A Minibinder on a UpxY Family Transcription Antiterminator: Questions and Answers on Its Interface

The surface that the binder covers is a largely nonpolar patch formed by strands and one helix, edged by loops that offer polar backbone and a few charges. It belongs to a UpxY family transcription antiterminator from Mucilaginibacter pallidiroseus, and the binder is a 75-residue minibinder. Structures and effects alike are computed from modelled interfaces; none is measured in an experiment.

Target sequence: MKSPNDPNWMVLYTRSKWEKKVNRLLNDQNIVAYCPLVKTSKKWVDRQKVVEIPLFNSYIFVYARHLDLEKIVQTTGVVTYISYCGKPAIVRGQDIENIRAMVNKYHDLQAIPLQNLNIGDEAAILSGPWNNYQGAIQKINGKSVVMILKSMNYALTIRTDLQTLTPISKRN
Starting binder sequence: GRFRVRLNPTDEELAAYLEYPLLYFIALKREVDDFLDREGIEDDEEKLEALQAYQAEFERFLREYEERERRRREQ

Folding the sequences together gives this model.
């Protein structure tokens, strides 16, 4: 018998600055949740301090059954879930693991739309046919490194080659 | 309030969003964040309204793209 209750990764929209609190509240309910945190430097009184901030402010991932979403959305600080074609947006487990790897490896990450990538951004391909590519976009005075890969979709032609993982500004 | 959504995704972007929901999510979040910043919106209720408006418009583009592709295959 096919079961509609198989768990999947979905996306919750949270109140501003509640991402970590919602993560704890869901875990307290034994609901698997993931709030990817990025290490960044903040100016503190007399020095720089490394802090961890949400990669996706106001959003958190939850691993649950579709049937559990109504209860999950009632969690304090959860506003709604992200819809996709009339249903909850389902994020692939591999994409979640790619995010985990990136936030563990790099500082000051940002998740940006494929069409919004710029030379000089530190970026990784988080999803798509080339989701195993990670690294910094080269900044070469109007020149860029182009990866020629057969299965790159249109969005991937604007990304830098992961094989050139170097600080962006220092190459120019 | 009522928000005017300005989106112009290409067919290539729409195809990617249909196949890779994480890419859709990232694009949605960026458009909403950019709109909120441009309009100076900080109120939680207005933020939700903006999210819902952008979400509805993306879904409209996605449904229209799917229908165009269905018709093309049936020719």
């Amino acid at each position: 018998m096919k079961s509609p209750n198989d768990p999947n990764w979905m996306v919750l929209y949270t109140r501003s600055k509640w991402e970590k609190k919602v993560n704890r509240l869901l875990n307290d309910q034994n609901i698997v949740a993931y709030c990817p945190l990025v290490k960044t430097s903040k100016k503190w009184v007399d020095r720089q301090k490394v802090v961890e901030i949400p990669l996706f402010n106001s959003y958190i991932f939850v691993y649950a059954r579709h049937l559990d979403l109504e209860k999950i959305v009632q969690t304090t600080g959860v506003v709604t879930y992200i819809s996709y074609c009339g249903k909850p947006a389902i994020v692939r487990g591999q994409d979640i693991e790619n995010i985990r790897a990136m936030v563990n490896k790099y500082h000051d990450l940002q998740a940006i739309p494929l069409q919004n990538l710029n030379i000089g951004d530190e970026a990784a391909i988080l999803s798509g046919p080339w989701n195993n590519y990670q690294g910094a976009i080269q900044k070469i005075n109007g020149k860029s490194v182009v990866m020629i890969l057969k299965s790159m979709n249109y969005a991937l032609t604007i990304r830098t080659d992961l094989q050139t993982l170097t600080p962006i500004s220092k190459r120019n | 309030g009522r928000f005017r959504v300005r989106l112009n995704p290409t067919d290539e972007e729409l195809a990617a969003y249909l196949e890779y929901p994480l890419l859709y999510f990232i694009a949605l979040k960026r458009e909403v964040d950019d709109f909120l910043d441009r309009e100076g919106i900080e109120d939680d209720e207005e933020k939700l309204e903006a999210l819902q408006a952008y979400q509805a418009e993306f879904e409209r583009f996605l449904r229209e793209y799917e229908e165009r592709e269905r018709r093309r295959r049936e020719q």

On the target, Val11, Tyr13, Tyr59, Phe61 and Val79 lie in strands, Asp95 and Ile99 in a helix, and Arg15, Phe56, Ser83, Tyr84, Cys85 and Arg92 in loops. Two binder helices do most of the work. From helix 2, Leu22 and Phe25 reach the nonpolar patch, while the side chain of Tyr24 hydrogen-bonds to the backbone of target Ser83. From helix 3, Asp44 forms a salt bridge with target Arg15, Leu48 and Leu51 cover Val79, Tyr13 and Ile82, and the Gln55 side chain also bonds to the Ser83 backbone. Each step below starts from the best design so far.

Q: In the starting design, binder Ile26 and Arg30 rest on target Pro113, Leu48 lies against Val79, and Asp33 has no steady contact. What do the substitutions Ile26 to Met, Arg30 to Trp, Asp33 to Tyr and Leu48 to Tyr do together?

A: The set is predicted to be strongly damaging, so the starting design remains the best design so far. The model no longer places the binder dependably, and no new contacts can be read. Three larger aromatic side chains arrive at once, and their bulk may be hard to fit, though no single one can be blamed.

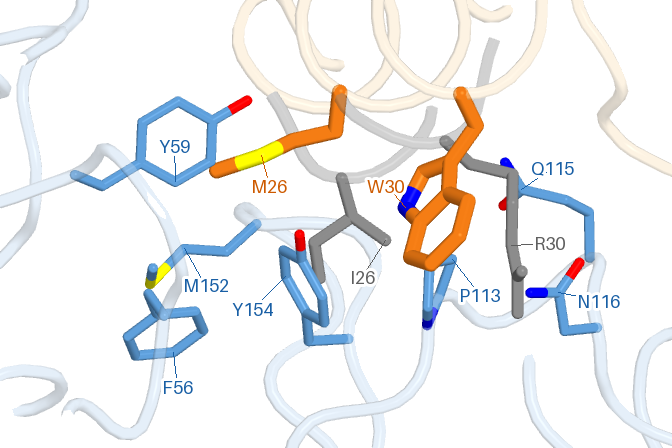
Close-up of Ile26 to Met and Arg30 to Trp near target Phe56, Tyr59, Pro113 and Tyr154, with old side chains gray, new ones orange and target residues blue. The close-ups each come from a single predicted structure, whose polar contacts are dashed; the text follows the consensus of the predictions, so the two can differ.

Q: Leu22 on helix 2 contacts target Phe61, Val91, Asp95 and Ile99. What follows from Leu22 to Ile with Gln55 to Phe on helix 3?

A: A strongly damaging effect is predicted, and neither substitution is kept. Ile22 loses Ile99 but holds its other contacts. Phe55 touches Ile82 and Ser83, yet gives up the side-chain hydrogen bond to the Ser83 backbone. Phe cannot replace that polar contact, which probably contributes; the share of each substitution is unknown.

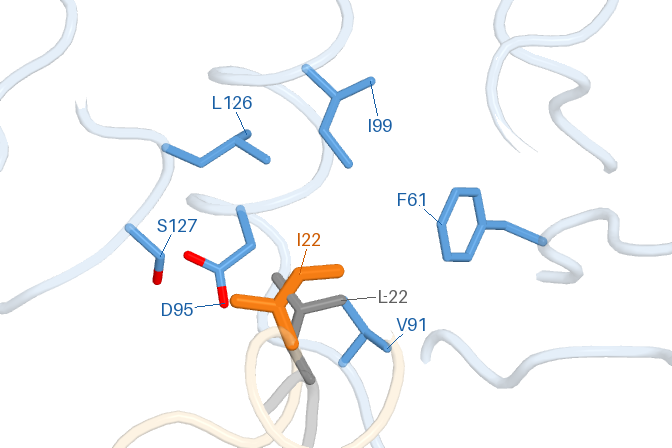
Close-up of Leu22 to Ile beside target Phe61, Val91, Asp95 and Ile99.

Q: Phe25 on helix 2 is surrounded by target Val11, Phe56, Tyr59 and Phe61. How does the design respond to Phe25 to Tyr, made with Leu23 to Tyr, Glu31 to Ile and Glu59 to Asn?

A: This step is predicted to be strongly damaging, and the best design so far is unchanged. Before it, Leu23 and Glu31 only graze Leu114 and Gln115, while Glu59 lies against Cys85. Afterwards the binding pose is too uncertain to interpret. Tyr25 puts a polar hydroxyl into a mostly nonpolar pocket, a possible cause among four substitutions.

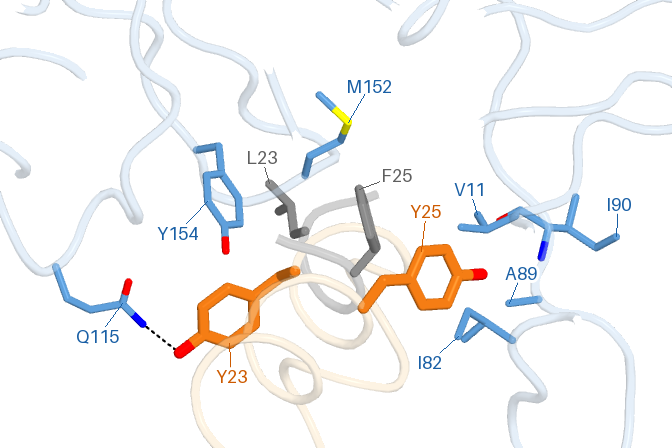
Close-up of Phe25 to Tyr and Leu23 to Tyr near target Val11, Ile82, Ala89, Ile90 and Gln115.

Q: Tyr20, in the loop before helix 2, lies against target Arg92. Can the design take Tyr20 to Phe together with Arg30 to Ser?

A: Yes, the pair is predicted to be tolerated, with no real gain, so it is not carried forward. Phe20 keeps Arg92 and adds Gly128 and Pro129, and Ser30 still reaches Pro113. Phe keeps the aromatic ring of Tyr, which may be why the contact with Arg92 survives.

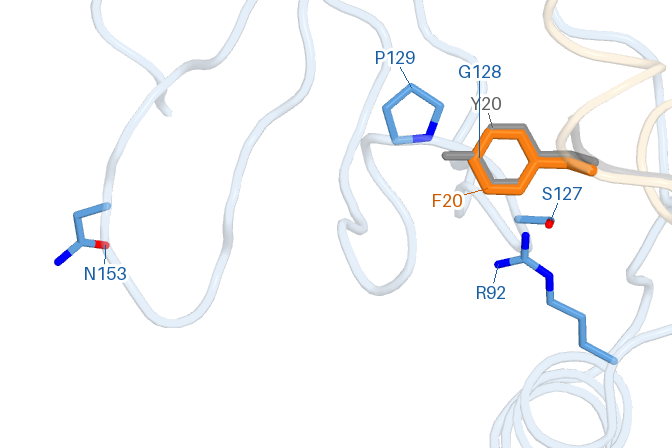
Close-up of Tyr20 to Phe near target Arg92, Gly128, Pro129 and Asn153.

Q: What if Leu22 becomes the larger Phe, alongside Glu12 to Lys at a helix 1 position without steady target contact?

A: The prediction is damaging, and Leu22 and Glu12 stay. Phe22 keeps Phe61, Val91 and Ile99 and gains Tyr154, but loses Asp95. Nearby, Tyr20 moves from Arg92 to Asn153, Pro21 loses Ile90, and Ile26 gains Phe56. The larger ring may push its neighbours out of place. Lys12 makes no steady contact, though its effect is not isolated.

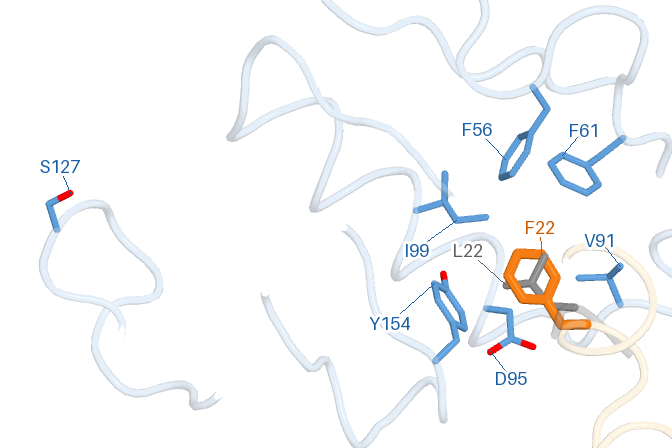
Close-up of Leu22 to Phe among target Phe61, Val91, Asp95, Ile99 and Tyr154.

Q: Asp44 on helix 3 pairs with target Arg15. What happens with Asp44 to Glu, Tyr20 to Asn, Glu13 to Gln and Asp33 to Glu?

A: All four together are predicted to be tolerated, and the best design so far stands. Glu44 remains against Arg15, and its side chain bonds to the Ser16 backbone. Asn20 loses Arg92 and only grazes Asp95; positions 13 and 33 have slight contacts at most. Elsewhere, Lys47 bonds to Ser16 and Glu59 to the Cys85 backbone. Keeping a negative charge near Arg15 plausibly helps the set hold.

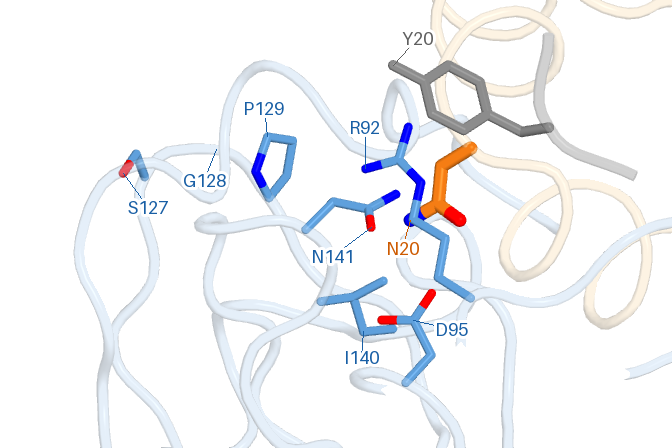
Close-up of Tyr20 to Asn near target Arg92, Asp95, Ser127 and Pro129.

Q: Leu18 on helix 1 reaches target Tyr84 through a hydrogen bond from its own backbone. What is the effect of Leu18 to Tyr, Tyr24 to His, Ile26 to Ser and Arg30 to Leu?

A: Strongly damaging, according to the prediction, and all four are dropped. No dependable pose remains to show which contacts survive. Ser26 is small and polar where Ile26 had covered Pro113, so lost nonpolar contact is one plausible factor, but the four substitutions cannot be separated.

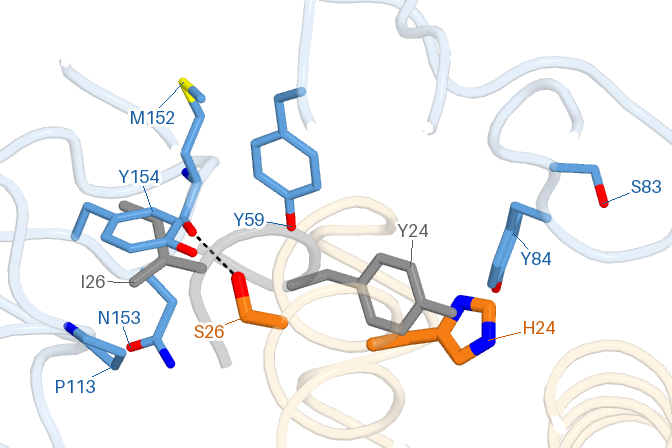
Close-up of Ile26 to Ser and Tyr24 to His near target Tyr59, Ser83, Tyr84 and Pro113.

Q: How does the design take two charged residues, Leu18 to Lys and Tyr20 to Asp?

A: They are predicted to be tolerated, without displacing the best design so far. Lys18 keeps the backbone hydrogen bond to Tyr84. Asp20 forms a salt bridge with Arg92 but sits close to Asp95, which carries the same charge; attraction and repulsion may roughly cancel. Ile26 also gains contact with Phe56.

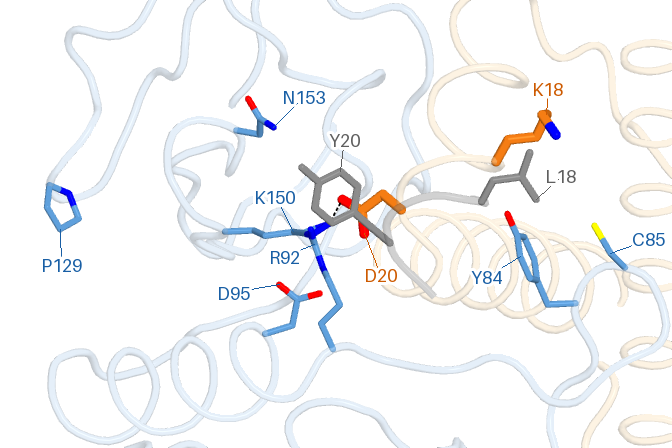
Close-up of Tyr20 to Asp and Leu18 to Lys near target Tyr84, Arg92, Asp95 and Lys150.

Q: And if the same two positions take Leu18 to Arg and Tyr20 to Ser?

A: This pair, too, is predicted to be tolerated and is not adopted. Arg18 retains the backbone bond to Tyr84, while the small Ser20 loses Arg92 and just brushes Asp95. The Tyr84 bond comes from the binder's backbone, which may explain why the side chain at 18 can change.

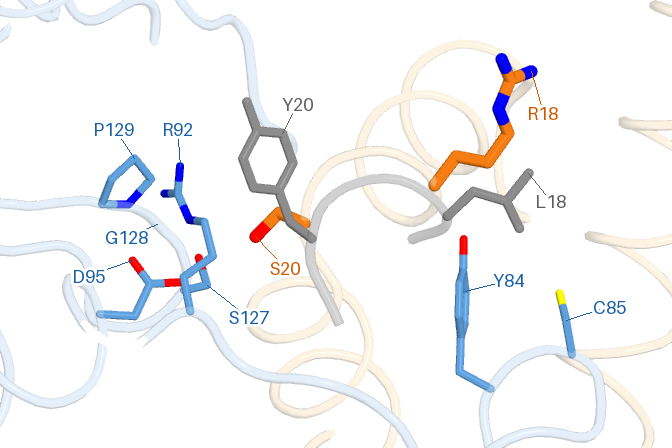
Close-up of Tyr20 to Ser and Leu18 to Arg near target Tyr84, Cys85, Arg92 and Asp95.

Q: What does Phe25 to Tyr do when paired with Asp44 to Ile?

A: The pair is predicted to be strongly damaging, so Phe25 and Asp44 remain. The modelled pose is again unreliable. Ile44 has no charge to pair with Arg15, a likely loss, but the contribution of Tyr25 cannot be separated from it.

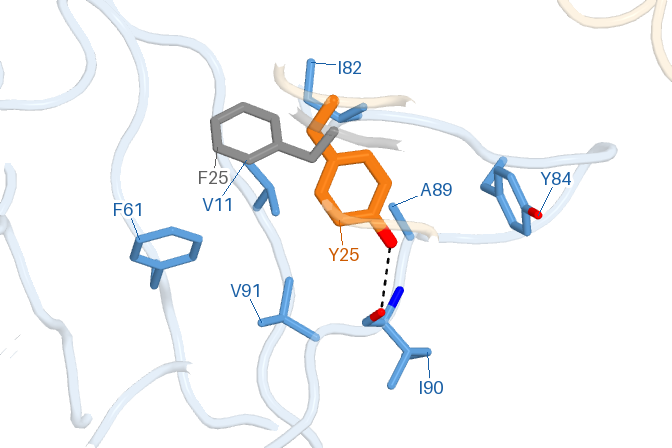
Close-up of Phe25 to Tyr near target Val11, Phe61, Ile82, Ala89 and Val91.

Q: Now position 25 receives a smaller nonpolar residue, Phe25 to Val, with Gln52 to Arg on helix 3. What is the result?

A: This step is predicted to be advantageous, and the design with Val25 and Arg52 becomes the best design so far. Val25 keeps Val11 but loses Phe56, Tyr59 and Phe61, while Ile26 gains Phe56. Arg52, like Gln52, has no steady target contact. The contacts do not explain the gain, nor show which substitution brings it.

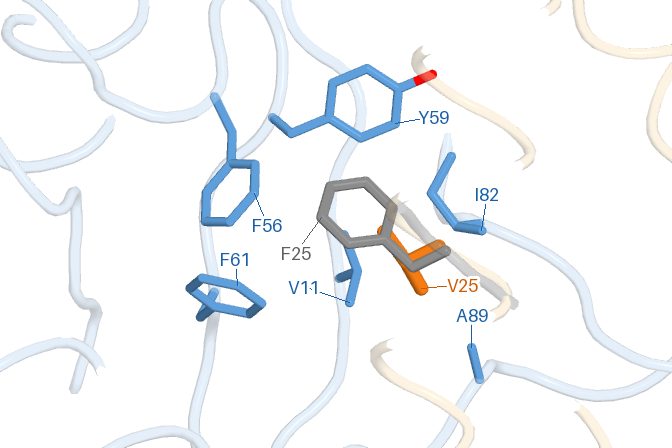
Close-up of Phe25 to Val near target Val11, Phe56, Tyr59 and Phe61.

Q: Leu62, near the end of the interface on helix 3, lies against target Cys85. What do Leu62 to Pro and Glu31 to Asp do?

A: They are predicted to be damaging and are set aside. Pro62 touches both Tyr84 and Cys85, and Glu59 gains contacts with Ser83 and Tyr84. However, the backbone bonds from Tyr17 and Leu18 to Tyr84 disappear, and Gln55 no longer lies against Ser83. Proline fits poorly within a helix, which may matter more than the contacts it adds.

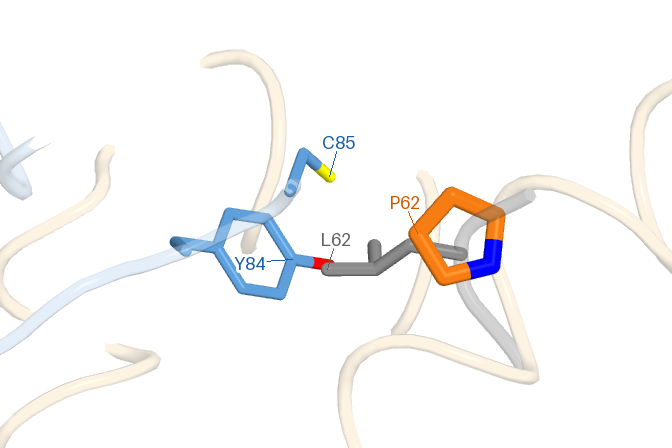
Close-up of Leu62 to Pro beside target Tyr84 and Cys85.

Q: What happens when helix 3 takes Asp44 to Asn, Leu48 to Tyr and Leu51 to Asn, while helix 1 takes Tyr17 to Met?

A: A strongly damaging effect is predicted, and the best design so far keeps its residues. Asn44 only grazes Arg15. Tyr48 keeps Val79, loses Thr80 and gains Tyr13 and Arg15; Asn51 keeps Tyr13 and bonds to Tyr59 but loses Ile82. The backbone bonds from positions 17 and 18 to Tyr84 also go. Losing the charge opposite Arg15 probably hurts, though its share is unknown.

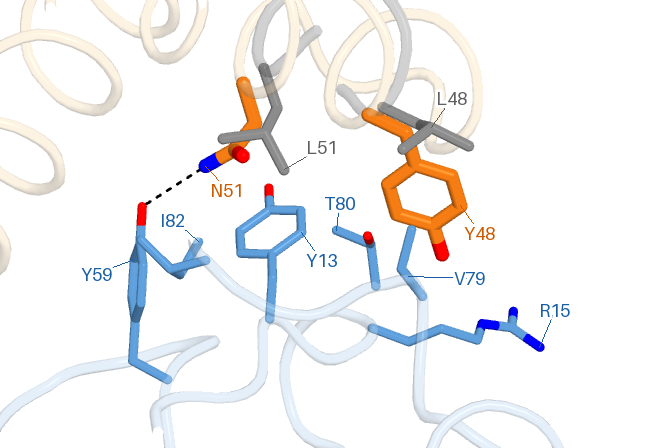
Close-up of Leu51 to Asn and Leu48 to Tyr near target Tyr13, Arg15, Val79 and Ile82.

Q: Lys47 only skims target Tyr13 and Ser16, while Leu48 covers Val79 and Thr80. What do Lys47 to Phe, Leu48 to Phe, Glu31 to Ser and Arg52 to Glu do?

A: The combination is predicted to be strongly damaging, and nothing from it is retained. The pose cannot be trusted, so the fate of each contact is unknown. Two bulky rings side by side may not fit this surface, but the other substitutions could also contribute.

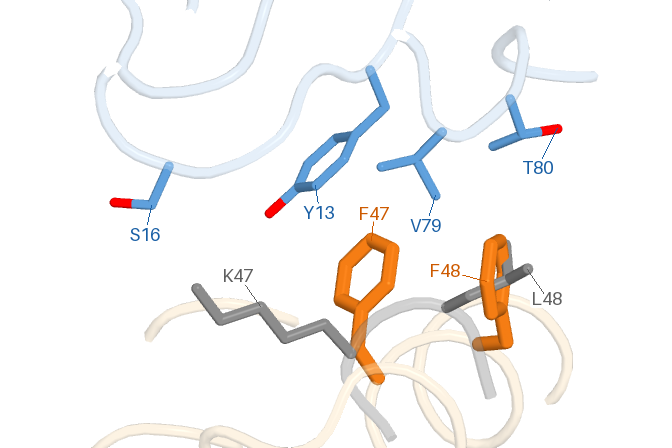
Close-up of Leu48 to Phe and Lys47 to Phe near target Tyr13, Ser16, Val79 and Thr80.

Q: Finally, what do Pro21 to Gly, Ile26 to Leu, Glu46 to Asp and Gln55 to Glu do to the design carrying Val25 and Arg52?

A: Together they are predicted to be advantageous, and all four join the best design so far. Gly21 barely reaches Ile90 and Val91, and Leu26 keeps Phe56 but loses Ala111, Ile112, Pro113 and Tyr154. Position 46 has no steady contact. Glu55 preserves the side-chain bond to the Ser83 backbone. The pose shifts: Tyr24 gains Ser83 and Ala89, Arg52 gains Thr80, and the backbone bonds from 17 and 18 to Tyr84 are lost. The new contacts may outweigh the losses, but no single substitution can be credited.

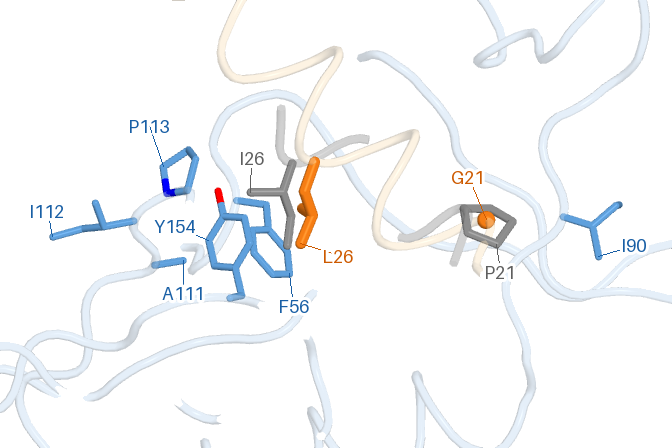
Close-up of Ile26 to Leu and Pro21 to Gly near target Phe56, Ile90, Pro113 and Tyr154.

The overall best design carries Gly21, Val25, Leu26, Arg52, Asp46 and Glu55, and is predicted to be far better than the start.

Final binder sequence: GRFRVRLNPTDEELAAYLEYGLLYVLALKREVDDFLDREGIEDDEDKLEALRAYEAEFERFLREYEERERRRREQ

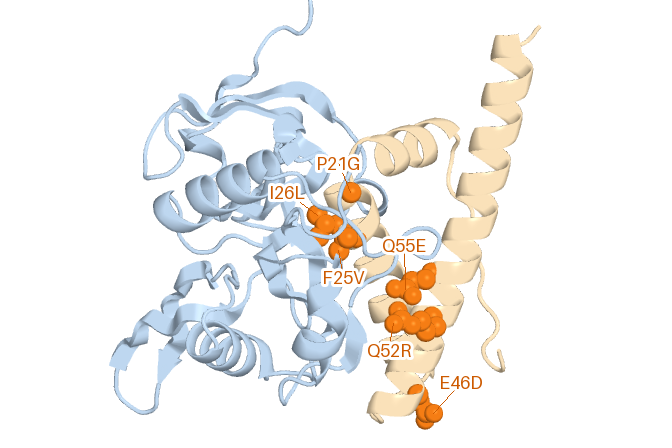
The whole final complex, with the target pale blue, the binder pale orange and the side chains that differ from the start shown as orange spheres.

What does this target want from a binder? The predictions favor a nonpolar helix 2 face: Leu22 against Phe61, Val91 and Ile99, with Val25 and Leu26 beside it. Ile or Phe at 22, and Tyr at 25, appear only in damaging sets. On helix 3, they favor an acid at 44 for Arg15, and Leu at 48 and 51 for Val79, Tyr13 and Ile82. Aromatic residues at 48 are best avoided, though they were never tested alone.

Around Ser83, the predictions favor Tyr24 and a polar Gln or Glu at 55, whose side chains can bond to its backbone. Arg52 suits the final pose, where it bonds to Thr80 and to the Tyr81 backbone. Leu62 is the safer choice beside Cys85, and proline there is a risk. Positions 18 and 20 are more forgiving: Lys or Arg at 18, and Phe, Asn, Asp or Ser at 20, all occur in tolerated sets. Because every step combines substitutions, these remain leads for single-residue tests, not settled rules.